User: The target is a bacterial DUF433 domain-containing protein.
Target sequence: MEEMKTNRDDYGPAVATQYAYIAQADGVRGGHAIIAGTRIGVHDVIGLLQNGETVDSVVTQSFPNLTRAQVYECLAYYEDHRGEIDVLVARQMSRETV
Starting binder: MEEEEIKKLLFKIMSGEEFDAKEAIEFIPRVIDALKAGDKSKIMRFIVNVLRSLLSDDKEFYEFLKENSNGKLDELEEALDRFQ

In silico complex, binder last:
């Protein structure tokens, strides 16, 4: 078990982190933190919230397949990884204004 | 609105929902056409920013589109590069 193959049903891998829904996978979003099983980066969610969306609008309009728990875990991740996520948000939202 | 529909499809793809080659082939020209029409809406700017990010940092997404774009991925990338 040497990949993120476990999804939530496997008992062997290091998925037993403090983040039940957050994963990293080679070839997906540069290996940055994503919501497991998707291509939605934590920074995508944080960027939406910082651009005026609410948790409600994220799970009803933007990403209706996500749960509130997944979105709140993105916020928890962000609190511990602000520098990482702030850089990714800034690159995504402002790099092409030049 | 067209940009709202483009956004919904993009977010469907990001959510890990199944998308097939026909959807990818139709998605790309819709984005190109909106960009060439000069659509500078806030929604379109958001779409461009997210799509540029995906194409640069998601190798599996990039390779899927390249194989299923009927040759239009280069045109999409050029249109994205010109967007201001």
């Amino acid at each position: 078990m040497e990949e993120m193959k476990t999804n939530r049903d496997d008992y062997g891998p290091a998925v037993a982190t403090q983040y039940a829904y957050i994963a990293q996978a080679d070839g997906v979003r540069g290996g940055h933190a994503i919501i497991a099983g998707t291509r939605i980066g934590v920074h995508d969610v944080i960027g939406l919230l910082q651009n005026g969306e609410t948790v409600d609008s994220v799970v009803t309009q933007s990403f209706p397949n996500l749960t509130r728990a997944q979105v709140y875990e993105c916020l928890a991740y962000y609190e511990d990884h602000r520098g990482e996520i702030d850089v990714l948000v800034a690159r995504q939202m402002s790099r092409e204004t030049v | 609105m067209e940009e709202e529909e483009i956004k919904k499809l993009l977010f469907k793809i990001m959510s890990g929902e199944e998308f097939d080659a026909k959807e990818a082939i139709e998605f790309i020209p819709r984005v190109i056409d909106a960009l060439k029409a000069g659509d500078k809406s806030k929604i379109m700017r958001f779409i461009v920013n997210v799509l540029r990010s995906l194409l640069s940092d998601d190798k599996e997404f990039y390779e899927f589109l390249k194989e299923n774009s009927n040759g239009k991925l280069d045109e999409l990338e050029e249109a994205l590069d010109r967007f201001q």

Expert: All the structures and binding outcomes here are computational predictions, not measurements.

User: The binder's Ser15 hydrogen-bonds to the target's Asn65, and its Asp58 lies against target Val28, Arg29 and Arg39, bonding to the Arg29 backbone and pairing with Arg39's charge. What does S15N+D58S do?

Expert: It is predicted to be harmful. Both new side chains make only glancing contact, and the hydrogen bonds and salt bridge at these positions disappear. Either change could be responsible, so the starting design stays the baseline.

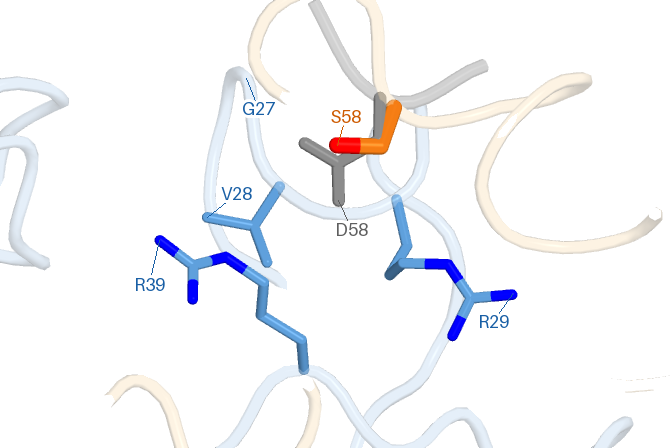
D58S is shown with target Gly27, Val28, Arg29 and Arg39, with the old side chain gray, the new one orange and target residues blue. Dashes in these pictures mark polar contacts in a single prediction; the text goes by what most predictions agree on, which may be fewer bonds.

User: Next is F11Y+S15T+F46M+R52W. Besides Ser15, this replaces the binder's Phe11, resting on target Ser62 and Phe63; Phe46, on Leu48 and Met93; and Arg52, beside the similarly charged Arg95.

Expert: This mutant is a poorer predicted binder. Tyr11 moves to target Phe63 and Pro64, Thr15 lacks the Asn65 hydrogen bond, Met46 meets Ser62 instead of its hydrophobic partners, and Trp52 leans on Arg95. The blame cannot be divided among them.

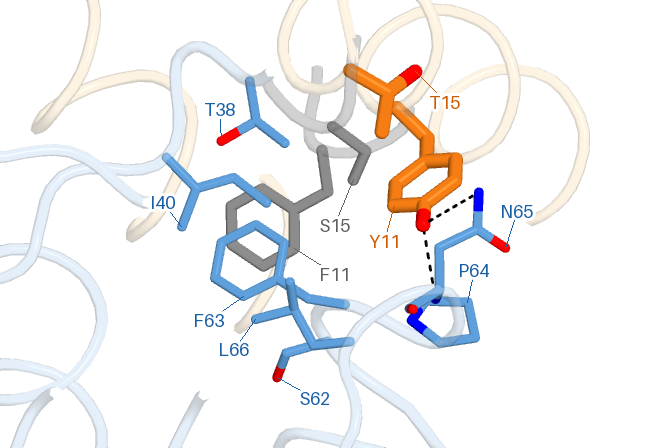
F11Y and S15T appear among target Thr38, Ile40, Ser62, Phe63, Pro64 and Asn65.

User: What about M14L? The binder's Met14 touches target Ile40 and Phe63, and shares a backbone hydrogen bond with Arg39.

Expert: It is expected to reduce affinity. Leu14 keeps the backbone bond and Phe63 but trades Ile40 for Arg39, and several hydrogen bonds elsewhere lapse. Methionine's longer, unbranched chain probably fits this hydrophobic spot better.

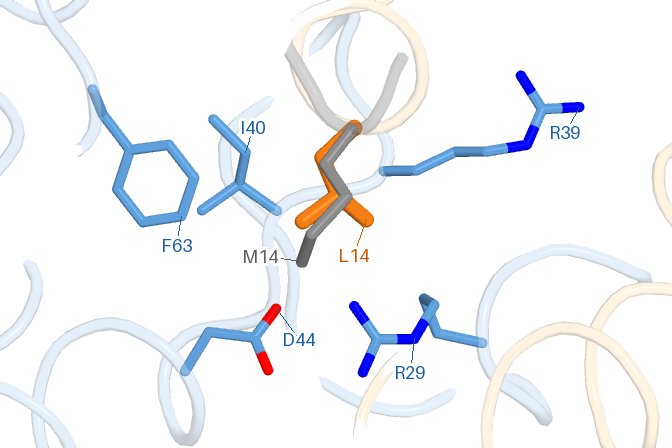
M14L is drawn with target Arg29, Arg39, Ile40, Asp44 and Phe63.

User: Ser53, in the binder's third helix, hydrogen-bonds to target Arg29 and Gln92. How does S53D fare?

Expert: It gives a predicted gain and becomes the baseline. Asp53 forms a salt bridge with Arg29, keeps the Gln92 bond and adds one to target His43. A carboxylate suits these hydrogen-bond donors, apparently enough to outweigh the target's negative Asp44 nearby.

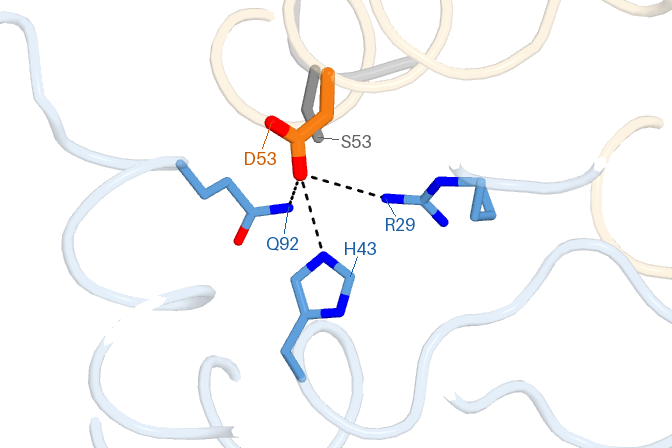
S53D is shown beside target Arg29, His43 and Gln92.

User: And K42L, where the binder's lysine bonds to the backbone of target Asn51?

Expert: That is predicted to be harmless, though no improvement, so it is not kept. Leu42 has no lasting target contact, suggesting the lysine's bond contributes little.

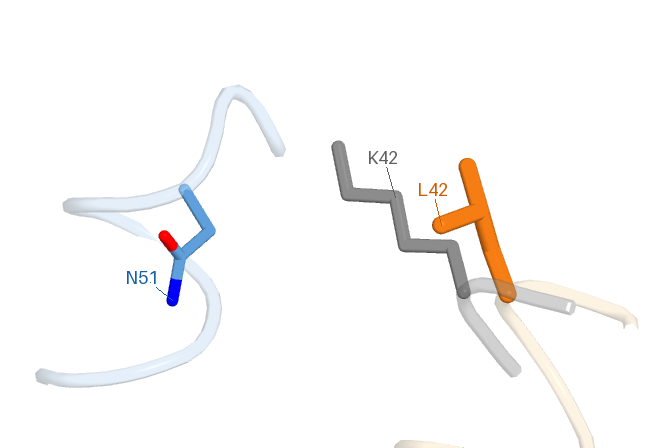
K42L is drawn with target Asn51.

User: N49Y+D53S replaces the binder's Asn49, which lies against target Gln92, and undoes the aspartate paired with Arg29. What happens?

Expert: The result is a large predicted loss. Tyr49 spreads across target Asp44, Gly47, Leu48, Gln92 and Met93, while Ser53 makes hydrogen bonds but no salt bridge. The binder shifts, and its Asp57 loses a backbone bond to Arg29. Giving up Asp53 probably explains part of this, and the bulky ring may force the shift.

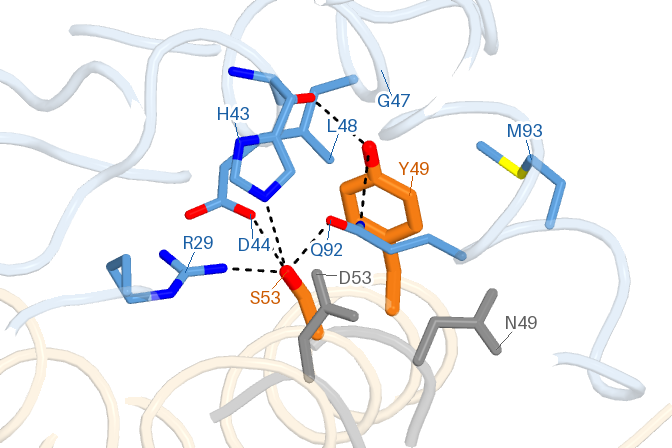
N49Y and D53S appear with target Arg29, His43, Asp44, Leu48, Gln92 and Met93.

User: How about F11K+R45T? The binder's Phe11 sits on target Ser62 and Phe63, and its Arg45 has no regular partner.

Expert: This is a much poorer predicted binder. Lys11 leaves Phe63 and bonds to the backbone of target Gln61, while Thr45 touches Glu96. The binder moves, and its Asp53 loses His43. Replacing an aromatic contact with a charged chain is a plausible cause, though it is not tested alone.

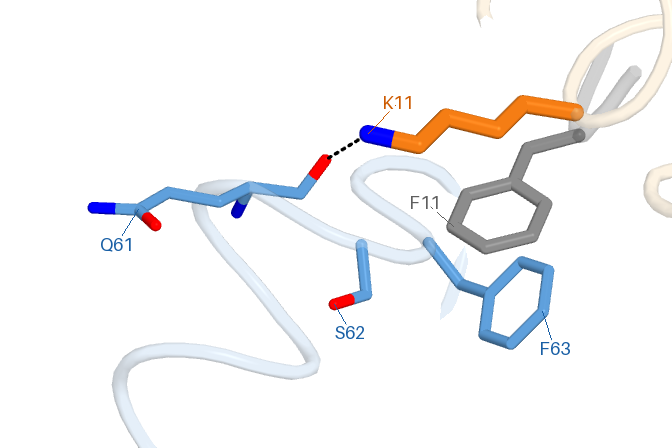
F11K is shown against target Gln61, Ser62 and Phe63.

User: In this baseline, the binder's Arg52 makes no consistent target contact. What does R52N do?

Expert: Predicted binding is essentially unchanged, and Arg52 stays. Asn52 merely grazes target Arg95, so this position seems peripheral.

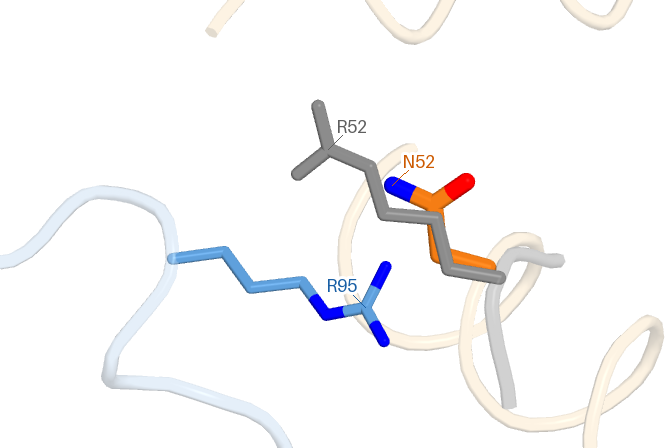
R52N is drawn near target Arg95.

User: Consider F46M+S56E+D57T+D81R. The binder's Phe46 touches target Leu48, and its Asp57 has a salt bridge to Arg29 and backbone bonds to Arg29 and Gly30. Ser56 and Asp81 have no stable contacts.

Expert: The set is predicted to be helpful, and all four enter the baseline. Glu56 forms a salt bridge with target Arg95. Thr57 keeps the backbone bonds without the charge pair, Met46 only brushes Leu48, and Arg81 stays out of contact. The new salt bridge may contribute, but no change is isolated.

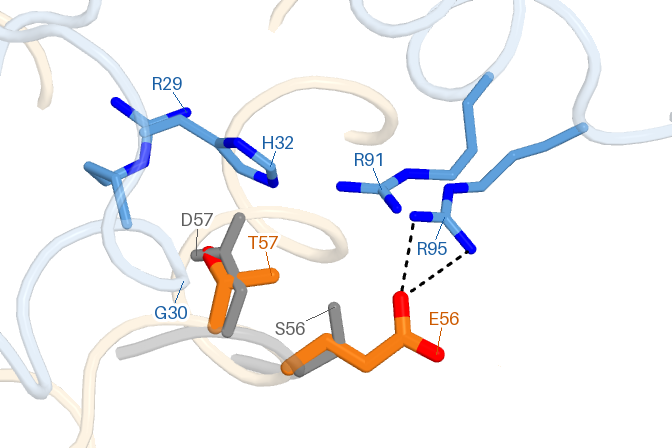
D57T and S56E are shown with target Arg29, Gly30, His32, Arg91 and Arg95.

User: Then T57D+Q84N? The binder's Thr57 holds target Arg29 and Gly30 through its backbone, and the terminal Gln84 has no steady partner.

Expert: This pair is expected to enhance affinity, and both carry forward. Asp57 restores the Arg29 salt bridge, and the binder's Asp53 regains a bond to target Gln92 that lapsed in the previous mutant. Asn84 remains unengaged, so the restored charge is the likelier explanation, though unproven.

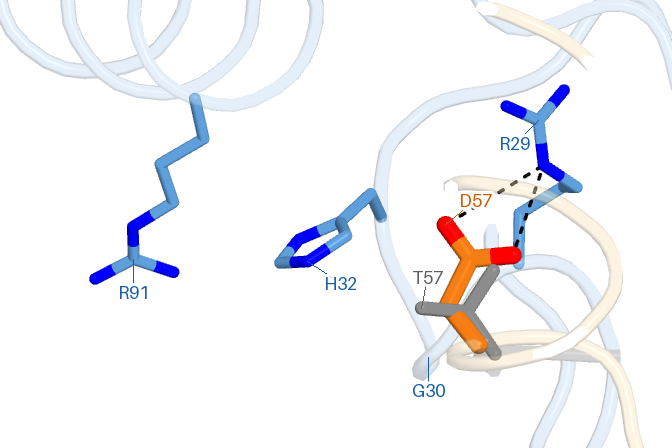
T57D appears beside target Arg29, Gly30, His32 and Arg91.

User: What of K7G+K40G+N49Y+K59Q? The binder's Lys7 pairs with target Glu53 and bonds to Ser62, Lys40 is a loop residue without contacts, Asn49 meets Gln92 and Met93, and Lys59 skims Gly27.

Expert: Together they are predicted to be very harmful. Gly7 loses the lysine's interactions, Gly40 makes none, and Tyr49 and Gln59 keep their predecessors' partners. Glycine may also loosen the first helix. Tyr49 again accompanies a large loss, but again with other changes.

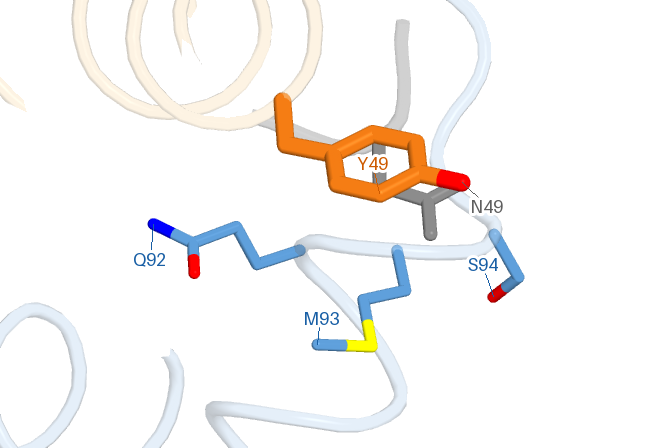
N49Y is drawn with target Gln92, Met93 and Ser94.

User: N49V+V50Y alters that same asparagine and the binder's Val50, which lightly touches target Gln92. How does it do?

Expert: Expect a sharp reduction in affinity. Val49 contacts target Gln92 and Glu96, and Tyr50 reaches Asp44, Leu48, Phe63 and Gln92. The binder's Phe11 loses contact with Leu48, so the new ring may crowd it out, although losing Asn49 could also matter.

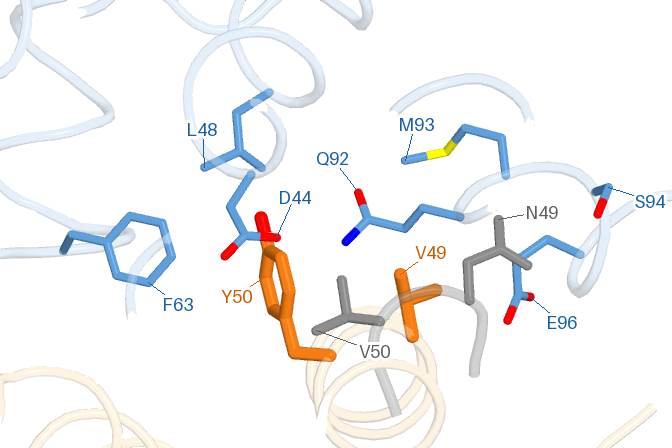
N49V and V50Y are shown among target Asp44, Leu48, Phe63, Gln92, Met93 and Glu96.

User: The binder's loop residue Asp58 touches target Val28, bonds to the Arg29 backbone and forms a salt bridge with Arg39. What about D58E?

Expert: It brings a large predicted loss. Glu58 retains Val28 and the salt bridge but loses Arg29 altogether. Charge alone seems insufficient: the extra methylene probably carries the carboxylate away from its snug position.

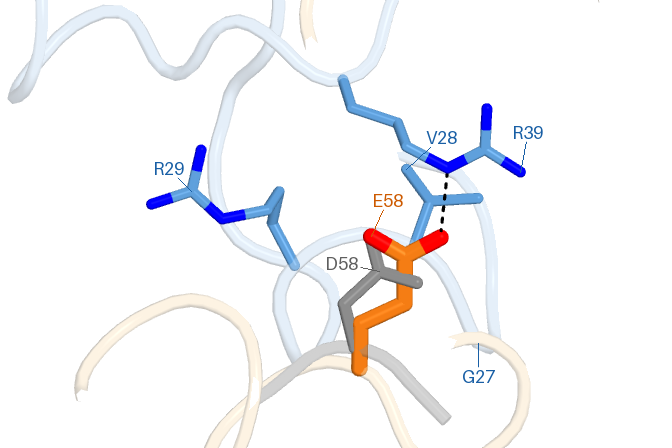
D58E appears with target Gly27, Val28, Arg29 and Arg39.

User: And D58Y, replacing the same aspartate between target Arg29 and Arg39?

Expert: It too is a poorer predicted binder, though less severely. Tyr58 only leans on Arg39, the binder shifts, and its Asp53 loses bonds to target His43 and Gln92. Every replacement at 58 gives up close contact with Arg29, which may be the shared problem. The contacts don't explain why glutamate fares worse than tyrosine.

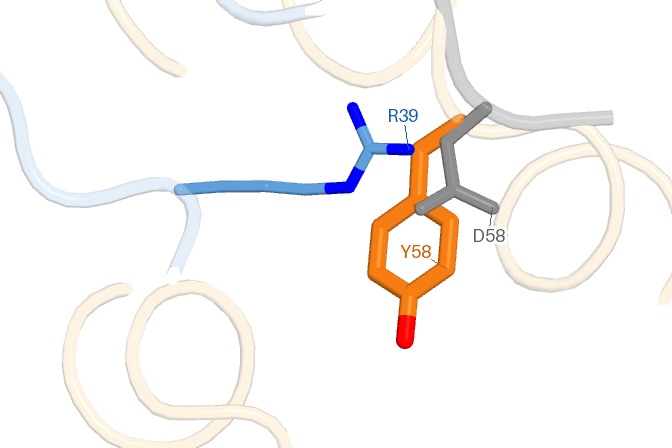
D58Y is shown with target Arg39, with the old binder overlaid on the new pose.

User: Phe19, in a binder loop, rests against target Arg39. What does F19V do?

Expert: It is predicted to be neutral, and the baseline stands. Val19 has no lasting target contact, so the ring's contribution looks dispensable.

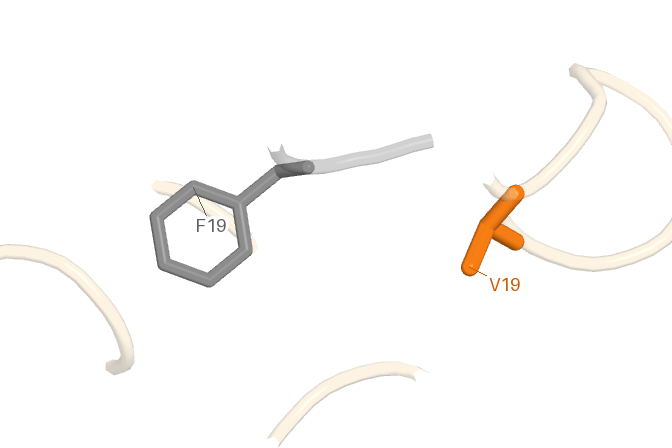
F19V is shown with the old binder overlaid on the new pose and no target residue near enough to draw.

User: How about G16E? This binder loop glycine just grazes target Gly37.

Expert: The mutant is a better predicted binder and becomes the baseline. Glu16 also just grazes Gly37, so its own contacts don't explain the gain. The neighboring Ser15 recovers its hydrogen bond to target Asn65, perhaps because the loop is less flexible.

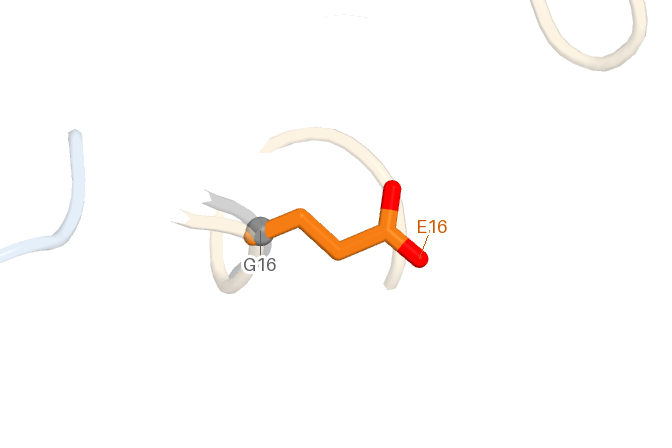
G16E is shown with no target residue close enough to draw.

User: Take F11M+K42L+L54I+F61R. The binder's Phe11 lies on target Leu48, Ser62 and Phe63, Lys42 is now unengaged, Leu54 touches Arg29, and Phe61 brushes Arg39.

Expert: This combination is expected to reduce affinity greatly. Met11 moves to target Pro64, Leu42 meets Leu48 and Asn51, Ile54 switches to Arg39, and Arg61 puts positive charge beside that same arginine. The binder shifts, and its Asp53 loses the Arg29 salt bridge and His43 bond. K42L was harmless alone in the earlier prediction, so the other changes are likelier causes.

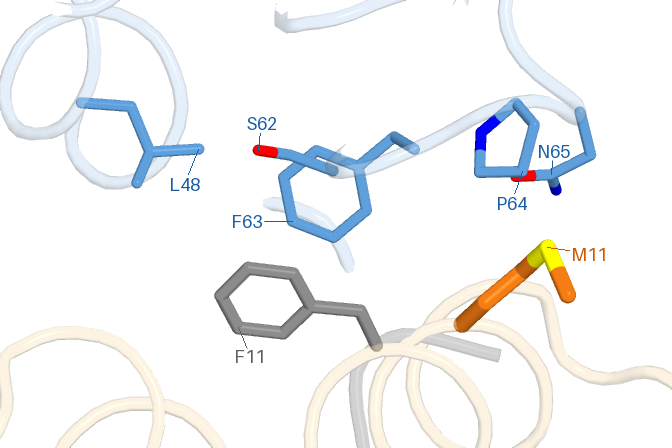
F11M is drawn with target Leu48, Ser62, Phe63, Pro64 and Asn65.

User: Which design is best overall?

Expert: The baseline carrying G16E+F46M+S53D+S56E+D81R+Q84N, with Asp57 back as it began. It is a far better predicted binder than the start, with a confidently modelled interface.
Final binder: MEEEEIKKLLFKIMSEEEFDAKEAIEFIPRVIDALKAGDKSKIMRMIVNVLRDLLEDDKEFYEFLKENSNGKLDELEEALRRFN

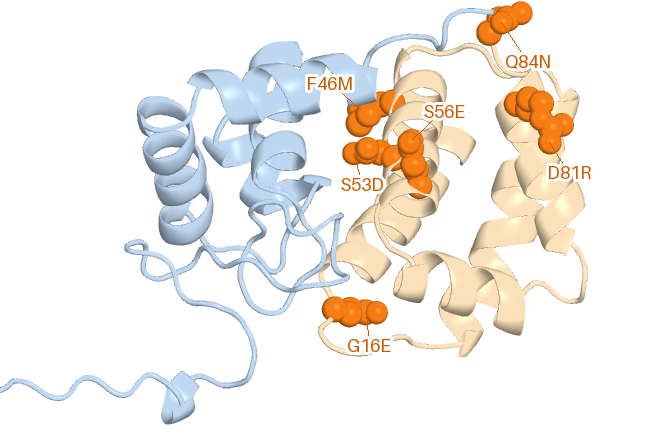
The whole final complex has the target pale blue, the binder pale orange and side chains that differ from the start as orange spheres.

User: What does this target want from a binder?

Expert: The predictions favor acidic side chains around the target's Arg29 and Arg39. The binder's Asp53 and Asp57 pair with Arg29, and its Asp58 and Glu60 with Arg39. Asp53 also bonds to target His43 and Gln92, while position 58 prefers aspartate even over glutamate. Backbone bonds from binder positions 14 and 57 hold the same region.

They also favor hydrophobic contact from the binder's first helix: Phe11 on target Leu48, Ser62 and Phe63, and an unbranched Met14 on Ile40. Next to these, binder Ser15 bonds to target Asn65, and glutamate beats glycine at 16. Binder positions 19, 42 and 52 tolerate the changes tried.

The predictions argue against lengthening Asp58 or swapping Met14 for leucine. Less certainly, since these changes come only in combinations, they disfavor replacing the binder's Phe11 or Asn49, putting a bulky ring at 50, or adding positive charge beside the target's Arg39.